# Mutating a nanobody against a RelE/ParE family toxin

The target is a type II toxin-antitoxin system RelE/ParE family toxin from Micrococcales.

Target sequence: MTTNQNWDVQVLPTAAKTMKKLDPQVLRRIRKDINQLRTVEEPWKACKALSGPLAGYWRRRVGDYRLIMYFERNQLVIVLTDVGHRSSIYS

Starting nanobody, numbered sequentially along the chain: QVQLQESGGGLVQPGGSLRLSCAASGSTISRNIVGWYRQAPGKQREPVAISLSEGYTDYAEPVKGRFTISRDNAQNKVYLQMNSLKPEDTAVYYCWLFEKKEIKYSWGQGTQVTVSS

Predicted complex (target, then binder):
């Protein structure tokens, strides 16, 4: 459910480096997904929580790629920590 | 399968320093998230440090400014530099690795750190 939120997005260097190397069509899809996520009041509800030492981090699937992120909720910031291909065949 | 082996624990006086090392095999640390946990006798295990990527780290409040996590991707090792050690830092320290592809943790056996006069 879109609530007209406008979360800021910070992309960590490792995630940014991966995104720069992606096929343009894949990158557009990931950027579109992130832009849609920015408009959600509680974006973590559209993600899967990690447990254990990474409790507080979330993962989200976009095609063959996985996004790992966390949320600075007081500042309304989505921090994209990693982007990676889900298949070992193409890694 | 991933194996983690810690070393560098021991007995040290308050105010001293130790450097823990964690050698990884079966997976590369450069593509994964790594960190350290500790467990003192009779207490729940607690986070110490996380390395999310090369140069992005997070620390538990009791160790901020005193402990530093780092990576050596070429040797596939993780380190924890512990400075200004206090008796309350006495614990078994575990390294861990999170495989982002497999959504799976691997844990080391632990290394004892004892801070005592």
């Amino acid at each position: 459910m879109t609530t007209n939120q406008n979360w800021d997005v910070q992309v960590l260097p490792t995630a940014a480096k991966t995104m720069k190397k992606l096929d343009p069509q894949v990158l557009r899809r990931i950027r579109k997904d992130i832009n849609q996520l920015r408009t959600v009041e509680e974006p973590w509800k559209a993600c899967k929580a990690l447990s254990g030492p990474l409790a507080g981090y979330w993962r989200r699937r976009v095609g063959d790629y996985r996004l790992i992120m966390y949320f600075e909720r007081n500042q309304l910031v989505i921090v994209l920590t990693d982007v990676g291909h889900r298949s070992s065949i193409y890694s | 399968q991933v194996q983690l082996q810690e070393s560098g624990g021991g007995l040290v006086q308050p105010g001293g320093s130790l450097r823990l090392s964690c050698a990884a095999s079966g997976s590369t640390i450069s593509r994964n998230i790594v960190g350290w946990y500790r467990q003192a006798p009779g207490k729940q295990r607690e986070p110490v440090a996380i390395s999310l990527s090369e140069g992005y780290t997070d620390y538990a409040e009791p160790v901020k400014g005193r402990f530093t996590i780092s990576r050596d991707n070429a040797q596939n090792k993780v380190y924890l530099q512990m400075n200004s050690l206090k008796p309350e830092d006495t614990a078994v320290y575990y390294c861990w690795l999170f495989e982002k592809k497999e959504i799976k943790y691997s844990w080391g056996q632990g290394t004892q750190v004892t801070v005592s006069s």

All structures here are computed models, and their effects on binding are predicted rather than measured.

## 1. Glutamate 54 to isoleucine

For the glutamate 54 to isoleucine variant, predicted affinity falls relative to the parent, here the starting nanobody. The binder's Glu54, in CDR2, only grazes target Thr14, yet with isoleucine the complex cannot be modelled reliably. So marginal a contact does not explain the loss, and we keep the parent.

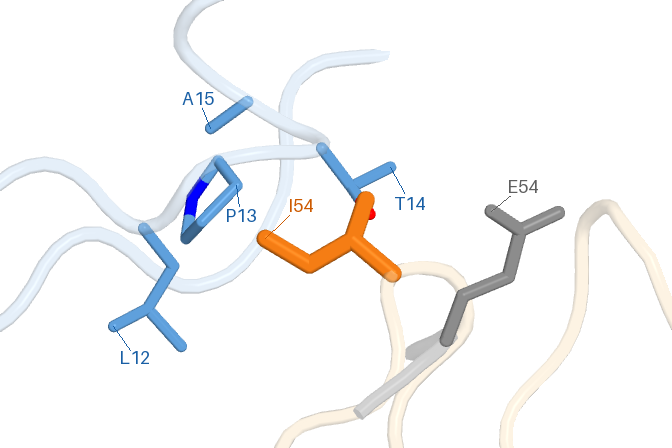
Glutamate 54 to isoleucine, overlaid on the parent's pose near target Leu12, Pro13, Thr14 and Ala15, with the old side chain gray, the new one orange and target residues blue. Here and below, any dashes link polar atoms that lie close in one sampled model; the text goes by what most predictions agree on, which may be fewer bonds.

## 2. Isoleucine 33 to phenylalanine, glutamate 54 to isoleucine, tyrosine 105 to arginine

Our model estimates that these mutations together diminish binding. In the parent, Ile33 of CDR1 rests against target Leu54. Tyr105 of CDR3 lies against target Pro53 and Leu54 and hydrogen-bonds to the backbone of Ser51 and Leu54. The variant has no dependable binding geometry. Arginine seems a poor substitute on that nonpolar patch, but the binder's Ile54 is already unfavorable alone, so we cannot apportion the blame. The parent stays.

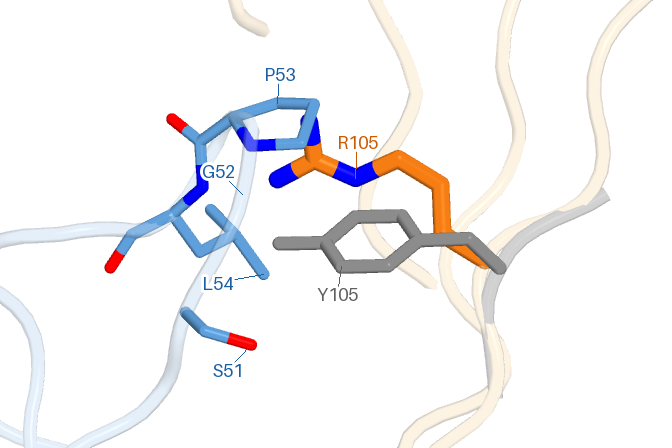
Tyrosine 105 to arginine, overlaid on the parent's pose beside target Ser51, Gly52, Pro53 and Leu54.

## 3. Isoleucine 103 to tyrosine

Against the parent, the isoleucine 103 to tyrosine variant ties on predicted affinity. Ile103, in CDR3, leans on target Arg66, and the longer tyrosine reaches Arg59 as well. Meanwhile the binder's Lys100 and Lys101 lose their backbone hydrogen bonds to Arg66. Aromatic rings sit well against arginine, but the gain and loss may cancel, and the mutation is not kept.

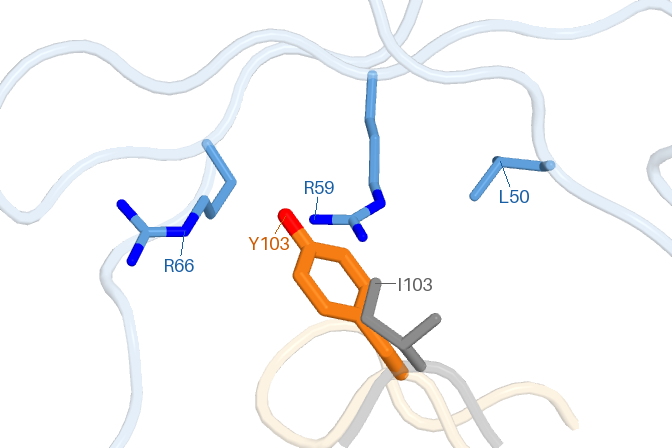
Isoleucine 103 to tyrosine, with target Leu50, Arg59 and Arg66.

## 4. Tyrosine 56 to asparagine

The tyrosine 56 to asparagine variant is likely to bind the target about as well as the parent. Tyr56, in CDR2, contacts target Leu12 and hydrogen-bonds to Tyr70. Asparagine merely brushes Leu12, Thr14 and Thr81, and the binder's Lys100 slips off target Ile68. The ring and its hydrogen bond apparently contribute little in this background. With nothing gained, tyrosine stays.

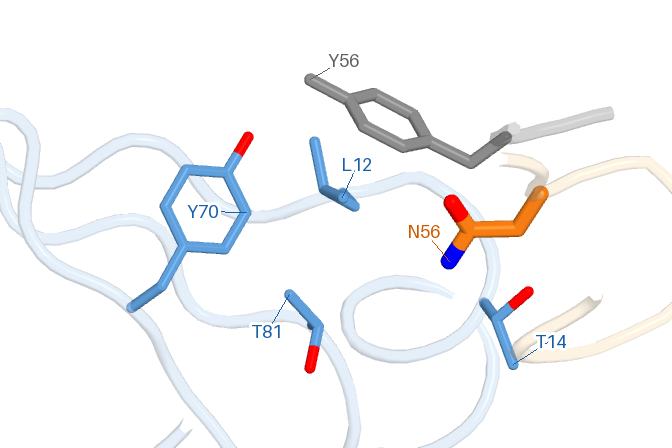
Tyrosine 56 to asparagine, with target Leu12, Thr14, Tyr70 and Thr81.

## 5. Isoleucine 103 to glutamate

With isoleucine 103 changed to glutamate, predicted affinity rises. Where isoleucine offered only nonpolar contact with target Arg66, the carboxylate forms salt bridges with Lys48, Arg59 and Arg66. Charge complementarity is the likely reason, since the neutral tyrosine also reached Arg59 without benefit.

Elsewhere, the binder's Asp58 gains a hydrogen bond to target Tyr57, and Lys101 meets target Ser87. The binder's Tyr56 loses its bond to target Tyr70, and Lys100 no longer nestles against target Ile68 and Asp82, though it keeps its salt bridge to the latter. This variant becomes the parent.

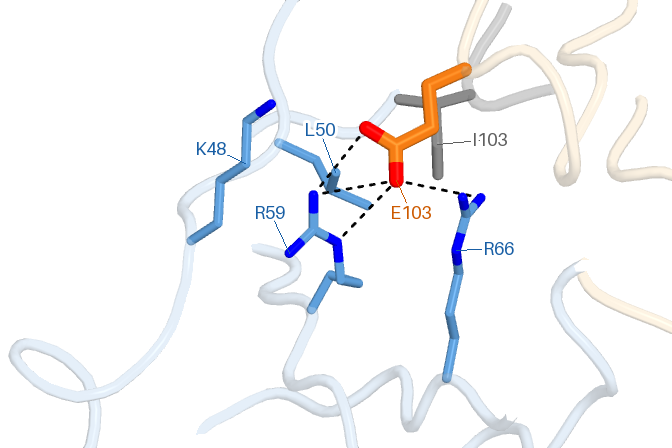
Isoleucine 103 to glutamate, with target Lys48, Leu50, Arg59 and Arg66.

## 6. Glutamate 54 to threonine

The model estimates that glutamate 54 to threonine weakens binding. The binder's Glu54 has no persistent partner in this parent. Threonine hydrogen-bonds to target Thr14 and the backbone of Thr81, and fits against Thr14, Ala15 and Asp82. The binder's Ser53 gains a hydrogen bond to Asp82, while Ile50 replaces Leu52 against target Tyr57.

The interface looks richer, so the contacts do not account for the result. Extra hydrogen bonds are no guarantee of a better design, and the parent stands.

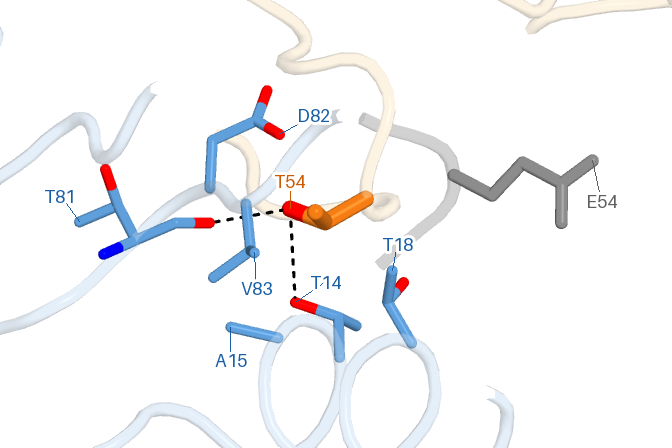
Glutamate 54 to threonine, with the parent overlaid on the variant's pose near target Thr14, Ala15, Thr18, Thr81, Asp82 and Val83.

## 7. Isoleucine 50 to leucine, glycine 55 to phenylalanine, tryptophan 96 to phenylalanine

This triple variant loses heavily to the parent on predicted affinity. In the parent, Ile50 of CDR2 touches target Leu54, Trp96 of CDR3 covers Pro53 and Leu54, and the backbone of the binder's Gly55 hydrogen-bonds to target Thr14. No convincing arrangement emerges for the variant. Reshaping the hydrophobic contact could be responsible, as could putting a bulky ring where glycine gave the loop freedom. None of these mutations is kept.

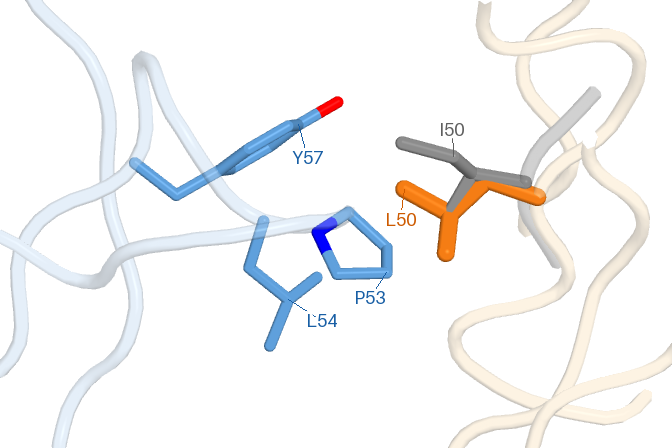
Isoleucine 50 to leucine, with target Pro53, Leu54 and Tyr57.

## 8. Glutamate 103 to valine

The glutamate 103 to valine variant is expected to bind far less avidly than the parent. Valine cannot make the salt bridges to target Lys48, Arg59 and Arg66, and its complex is too uncertain to interpret. This supports the value of the charge. Still, isoleucine and tyrosine both allowed a bound model, so valine's shorter reach may add to the penalty. Glu103 stays.

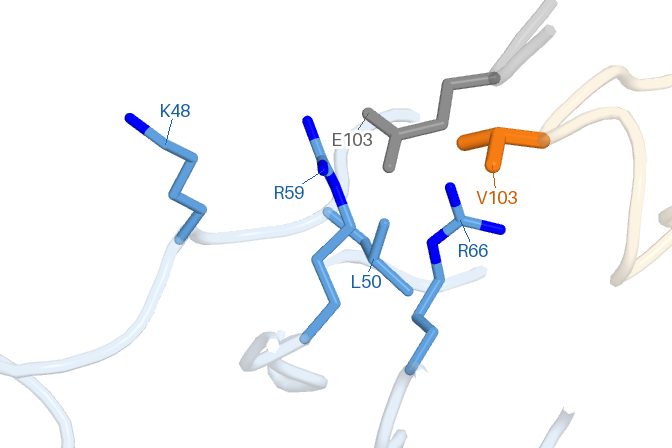
Glutamate 103 to valine, with target Lys48, Leu50, Arg59 and Arg66.

## 9. Lysine 101 to arginine

For lysine 101 to arginine, predicted affinity stays level. This CDR3 lysine lies along target Arg86 and Ser87, whereas arginine touches Ile89 instead. Neither forms a salt bridge, and swapping one long cation for another seems only to trade comparable contacts near the target's C terminus. We keep the lysine.

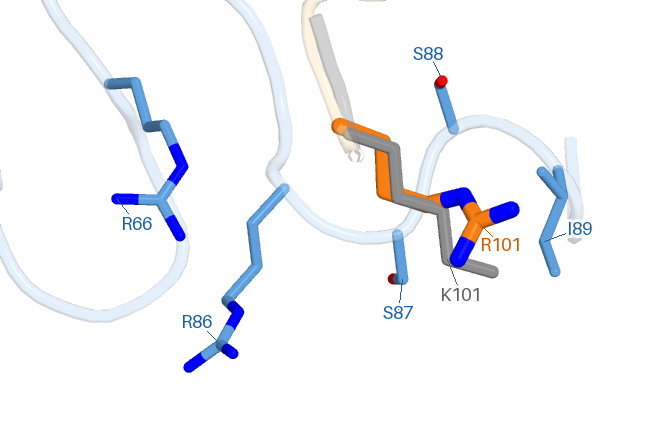
Lysine 101 to arginine, with target Arg66, Arg86, Ser87, Ser88 and Ile89.

## 10. Tyrosine 105 to aspartate

By the model's estimate, tyrosine 105 to aspartate sharply diminishes binding. The parent's tyrosine lies across target Ser51, Pro53 and Leu54 and hydrogen-bonds to the backbone of that loop. With aspartate, the nanobody cannot be placed with any certainty. A short, charged side chain presumably can neither cover the nonpolar surface nor reach the same backbone groups. Tyr105 stays, and this time the loss can be traced to its replacement alone.

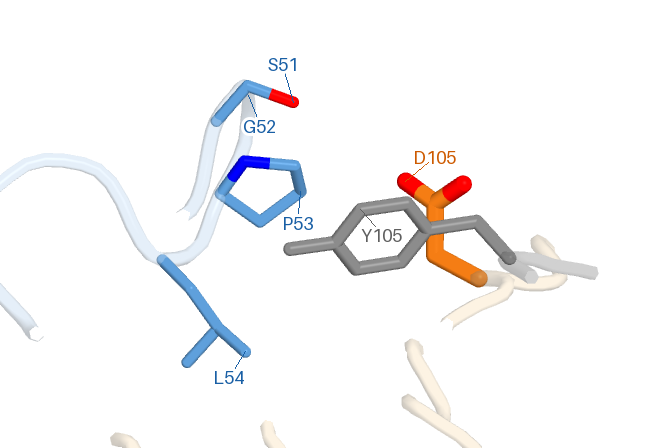
Tyrosine 105 to aspartate, with target Ser51, Gly52, Pro53 and Leu54.

## 11. Isoleucine 33 to leucine, tyrosine 56 to methionine, aspartate 58 to tyrosine

Against the parent, this combination loses badly on predicted affinity. The parent's Ile33 contacts target Leu54, its Tyr56 touches target Leu12, Tyr57 and Thr81, and its Asp58 hydrogen-bonds to Tyr57. The variant yields no trustworthy complex. The earlier tolerance of asparagine at position 56 points tentatively to the other mutations, but that was a different parent and a different substitution. The parent is unchanged.

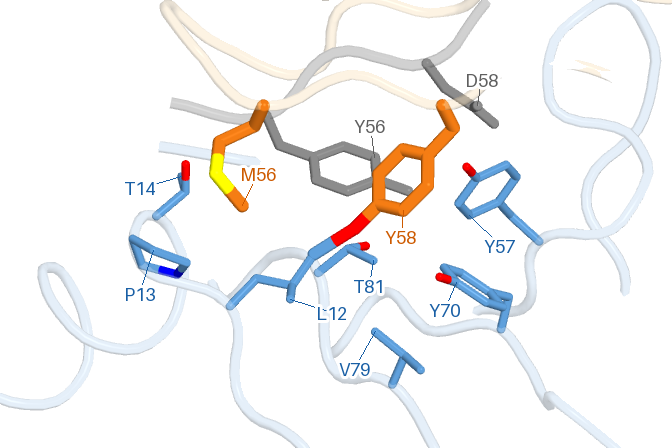
Tyrosine 56 to methionine and aspartate 58 to tyrosine, with target Leu12, Pro13, Thr14, Tyr57, Tyr70, Val79 and Thr81.

## 12. Glutamate 54 to threonine, aspartate 58 to proline, lysine 100 to phenylalanine

This variant is likely to bind much more avidly than the parent. In CDR3, Phe100 gives up the lysine's salt bridge with target Asp82 and settles against Arg66, Ile68 and Gly84. In CDR2, Thr54 replaces a glutamate with no steady partner, again hydrogen-bonding to target Thr14 and the Thr81 backbone and touching Ala15 and Asp82. Pro58 only skims target Tyr57, where aspartate made a hydrogen bond. The binder's Leu52 moves from Tyr57 to Asp82, which Ser53 now engages through side chain and backbone.

Thr54 alone was unfavorable, so the gain seems to need one or both of its companions. The ring plausibly suits this partly nonpolar, arginine-flanked surface, and proline may stiffen the binder's backbone, but neither is tested alone. All three mutations pass into the new parent.

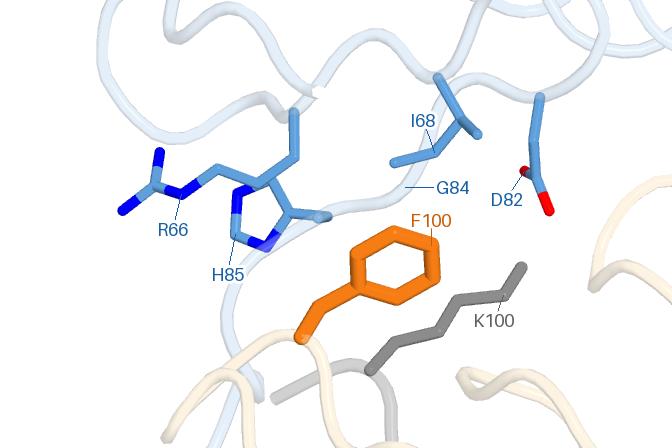
Lysine 100 to phenylalanine, with target Arg66, Ile68, Asp82, Gly84 and His85.

## 13. Leucine 52 to tyrosine, serine 53 to valine, phenylalanine 100 to valine

With these mutations, predicted affinity falls. The binder's Tyr52 contacts target Tyr57, Val79 and Leu80 in place of Thr81 and Asp82. Val53 loses the serine's hydrogen bonds to Asp82 and hardly reaches Leu80. Val100 touches target Arg66 and Asp82 but gives up Ile68 and Gly84.

The binder's Thr54 and Tyr56 also let go of target Thr81. Tyr56 picks up target Val79, and Lys101 regains a backbone bond to Arg66, evidently without compensating. CDR2 appears to slide along the target strand, though no single mutation can be blamed. We keep the parent.

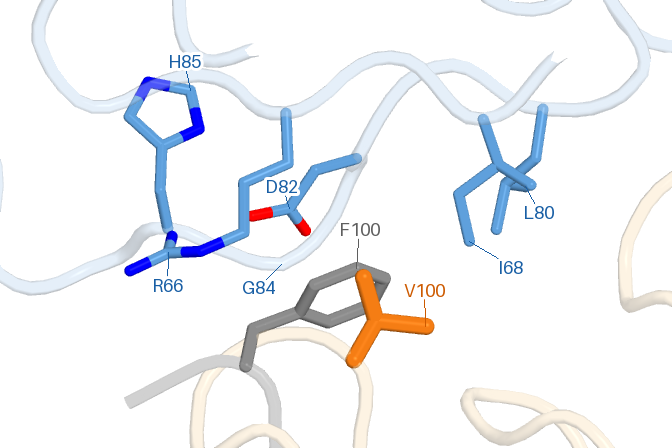
Phenylalanine 100 to valine, with target Arg66, Ile68, Leu80, Asp82, Gly84 and His85.

## 14. Serine 53 to asparagine, phenylalanine 98 to arginine, tyrosine 105 to leucine

Our model estimates that this set greatly reduces binding. In the parent, Ser53 hydrogen-bonds to target Asp82, Phe98 of CDR3 sits against target Leu54, and Tyr105 spans the target loop from Ser51 to Leu54. The variant's binding mode is unresolved. Arginine would bring a charge to a hydrophobic contact, and leucine lacks the hydroxyl for bonding to the loop's backbone. Either could be costly, as could the change at 53, and the parent remains.

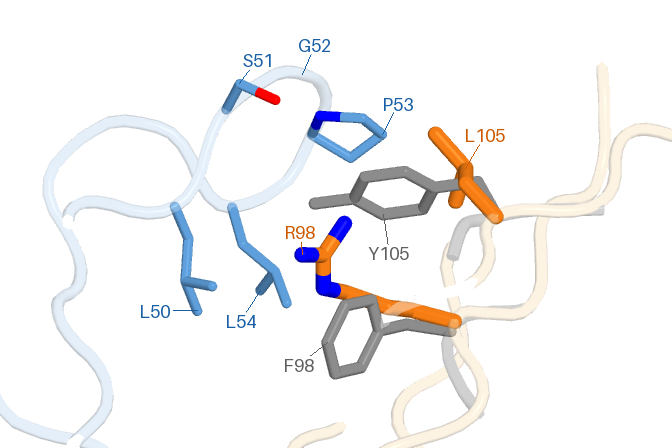
Tyrosine 105 to leucine and phenylalanine 98 to arginine, overlaid on the parent's pose beside target Leu50, Ser51, Gly52, Pro53 and Leu54.

## 15. Leucine 52 to glutamine, tyrosine 56 to histidine, phenylalanine 100 to methionine

Compared with the parent, this variant loses on predicted affinity. The binder's Gln52 turns leucine's contact with target Thr81 into a hydrogen bond and still touches Asp82. His56 keeps the tyrosine's partners, target Leu12 and Thr81. Met100 retains target Ile68 and makes a backbone hydrogen bond to Arg66, but lacks the ring's close fit against Arg66 and Gly84. The binder's Thr54 loses its bond to target Thr14. Reduced nonpolar contact is a reasonable guess at the cause, though the mutations are not separated, and none is kept.

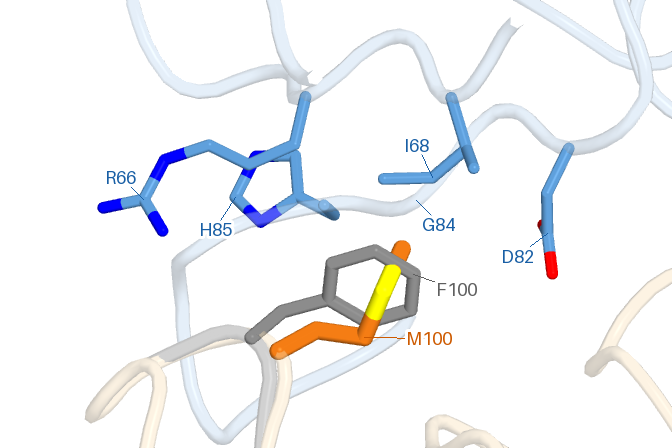
Phenylalanine 100 to methionine, with target Arg66, Ile68, Asp82, Gly84 and His85.

## 16. Leucine 52 to phenylalanine

The leucine 52 to phenylalanine variant is expected to bind more avidly than the parent. The ring keeps leucine's contacts with target Thr81 and Asp82 and extends to Leu54 and Tyr57. The binder's Phe100 also gains contact with Asp82, while Thr54 loses its hydrogen bond to target Thr14. The larger side chain probably fills the space between the target's loop and strand more completely. Tyrosine here did not span both sites, though it came with other mutations. Phe52 is carried forward.

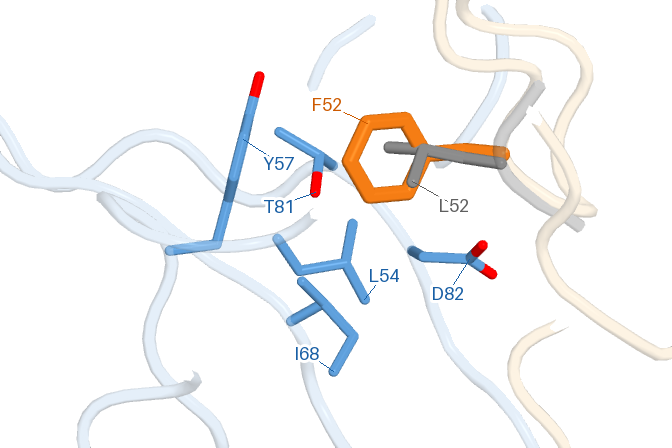
Leucine 52 to phenylalanine, with target Leu54, Tyr57, Ile68, Thr81 and Asp82.

## The resulting design

The best design carries Phe52, Thr54, Pro58, Phe100 and Glu103. It is predicted to bind far better than the starting nanobody, and its interface is modelled with confidence.

Final sequence: QVQLQESGGGLVQPGGSLRLSCAASGSTISRNIVGWYRQAPGKQREPVAISFSTGYTPYAEPVKGRFTISRDNAQNKVYLQMNSLKPEDTAVYYCWLFEFKEEKYSWGQGTQVTVSS

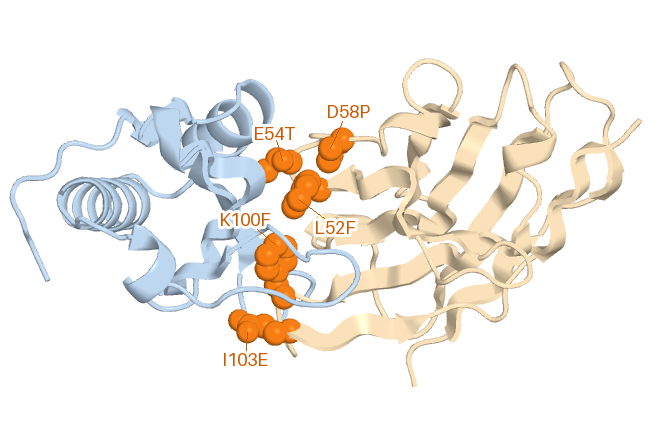
The whole final complex, with the target pale blue, the binder pale orange and the side chains that differ from the start as orange spheres.

## What this target wants

The predictions favor a hydrophobic, largely aromatic cover for target Pro53 and Leu54. The binder supplies it through Ile33, Ile50, Phe52, Trp96, Phe98, Tyr105 and the framework residues Tyr37 and Trp107. Tyr105 also hydrogen-bonds to the target backbone, and every variant that replaces it fares worse.

They favor an acid at binder position 103, facing target Arg59 and Arg66, and a phenylalanine at 52 that links target Leu54 and Tyr57 to Thr81 and Asp82. Beside it, the small polar Ser53 and Thr54 bond to that same strand, and Phe100 covers target Arg66, Ile68 and Gly84. Thr54, Pro58 and Phe100 are supported only as a set. Positions 56 and 101 look more forgiving, each accepting one substitution with no predicted change.

The predictions argue against aspartate at binder position 105, valine at 103, and isoleucine or threonine as a lone change at 54. More tentatively, they discourage reshaping the cover over target Pro53 and Leu54 at several positions at once, or giving up the ring at binder position 100.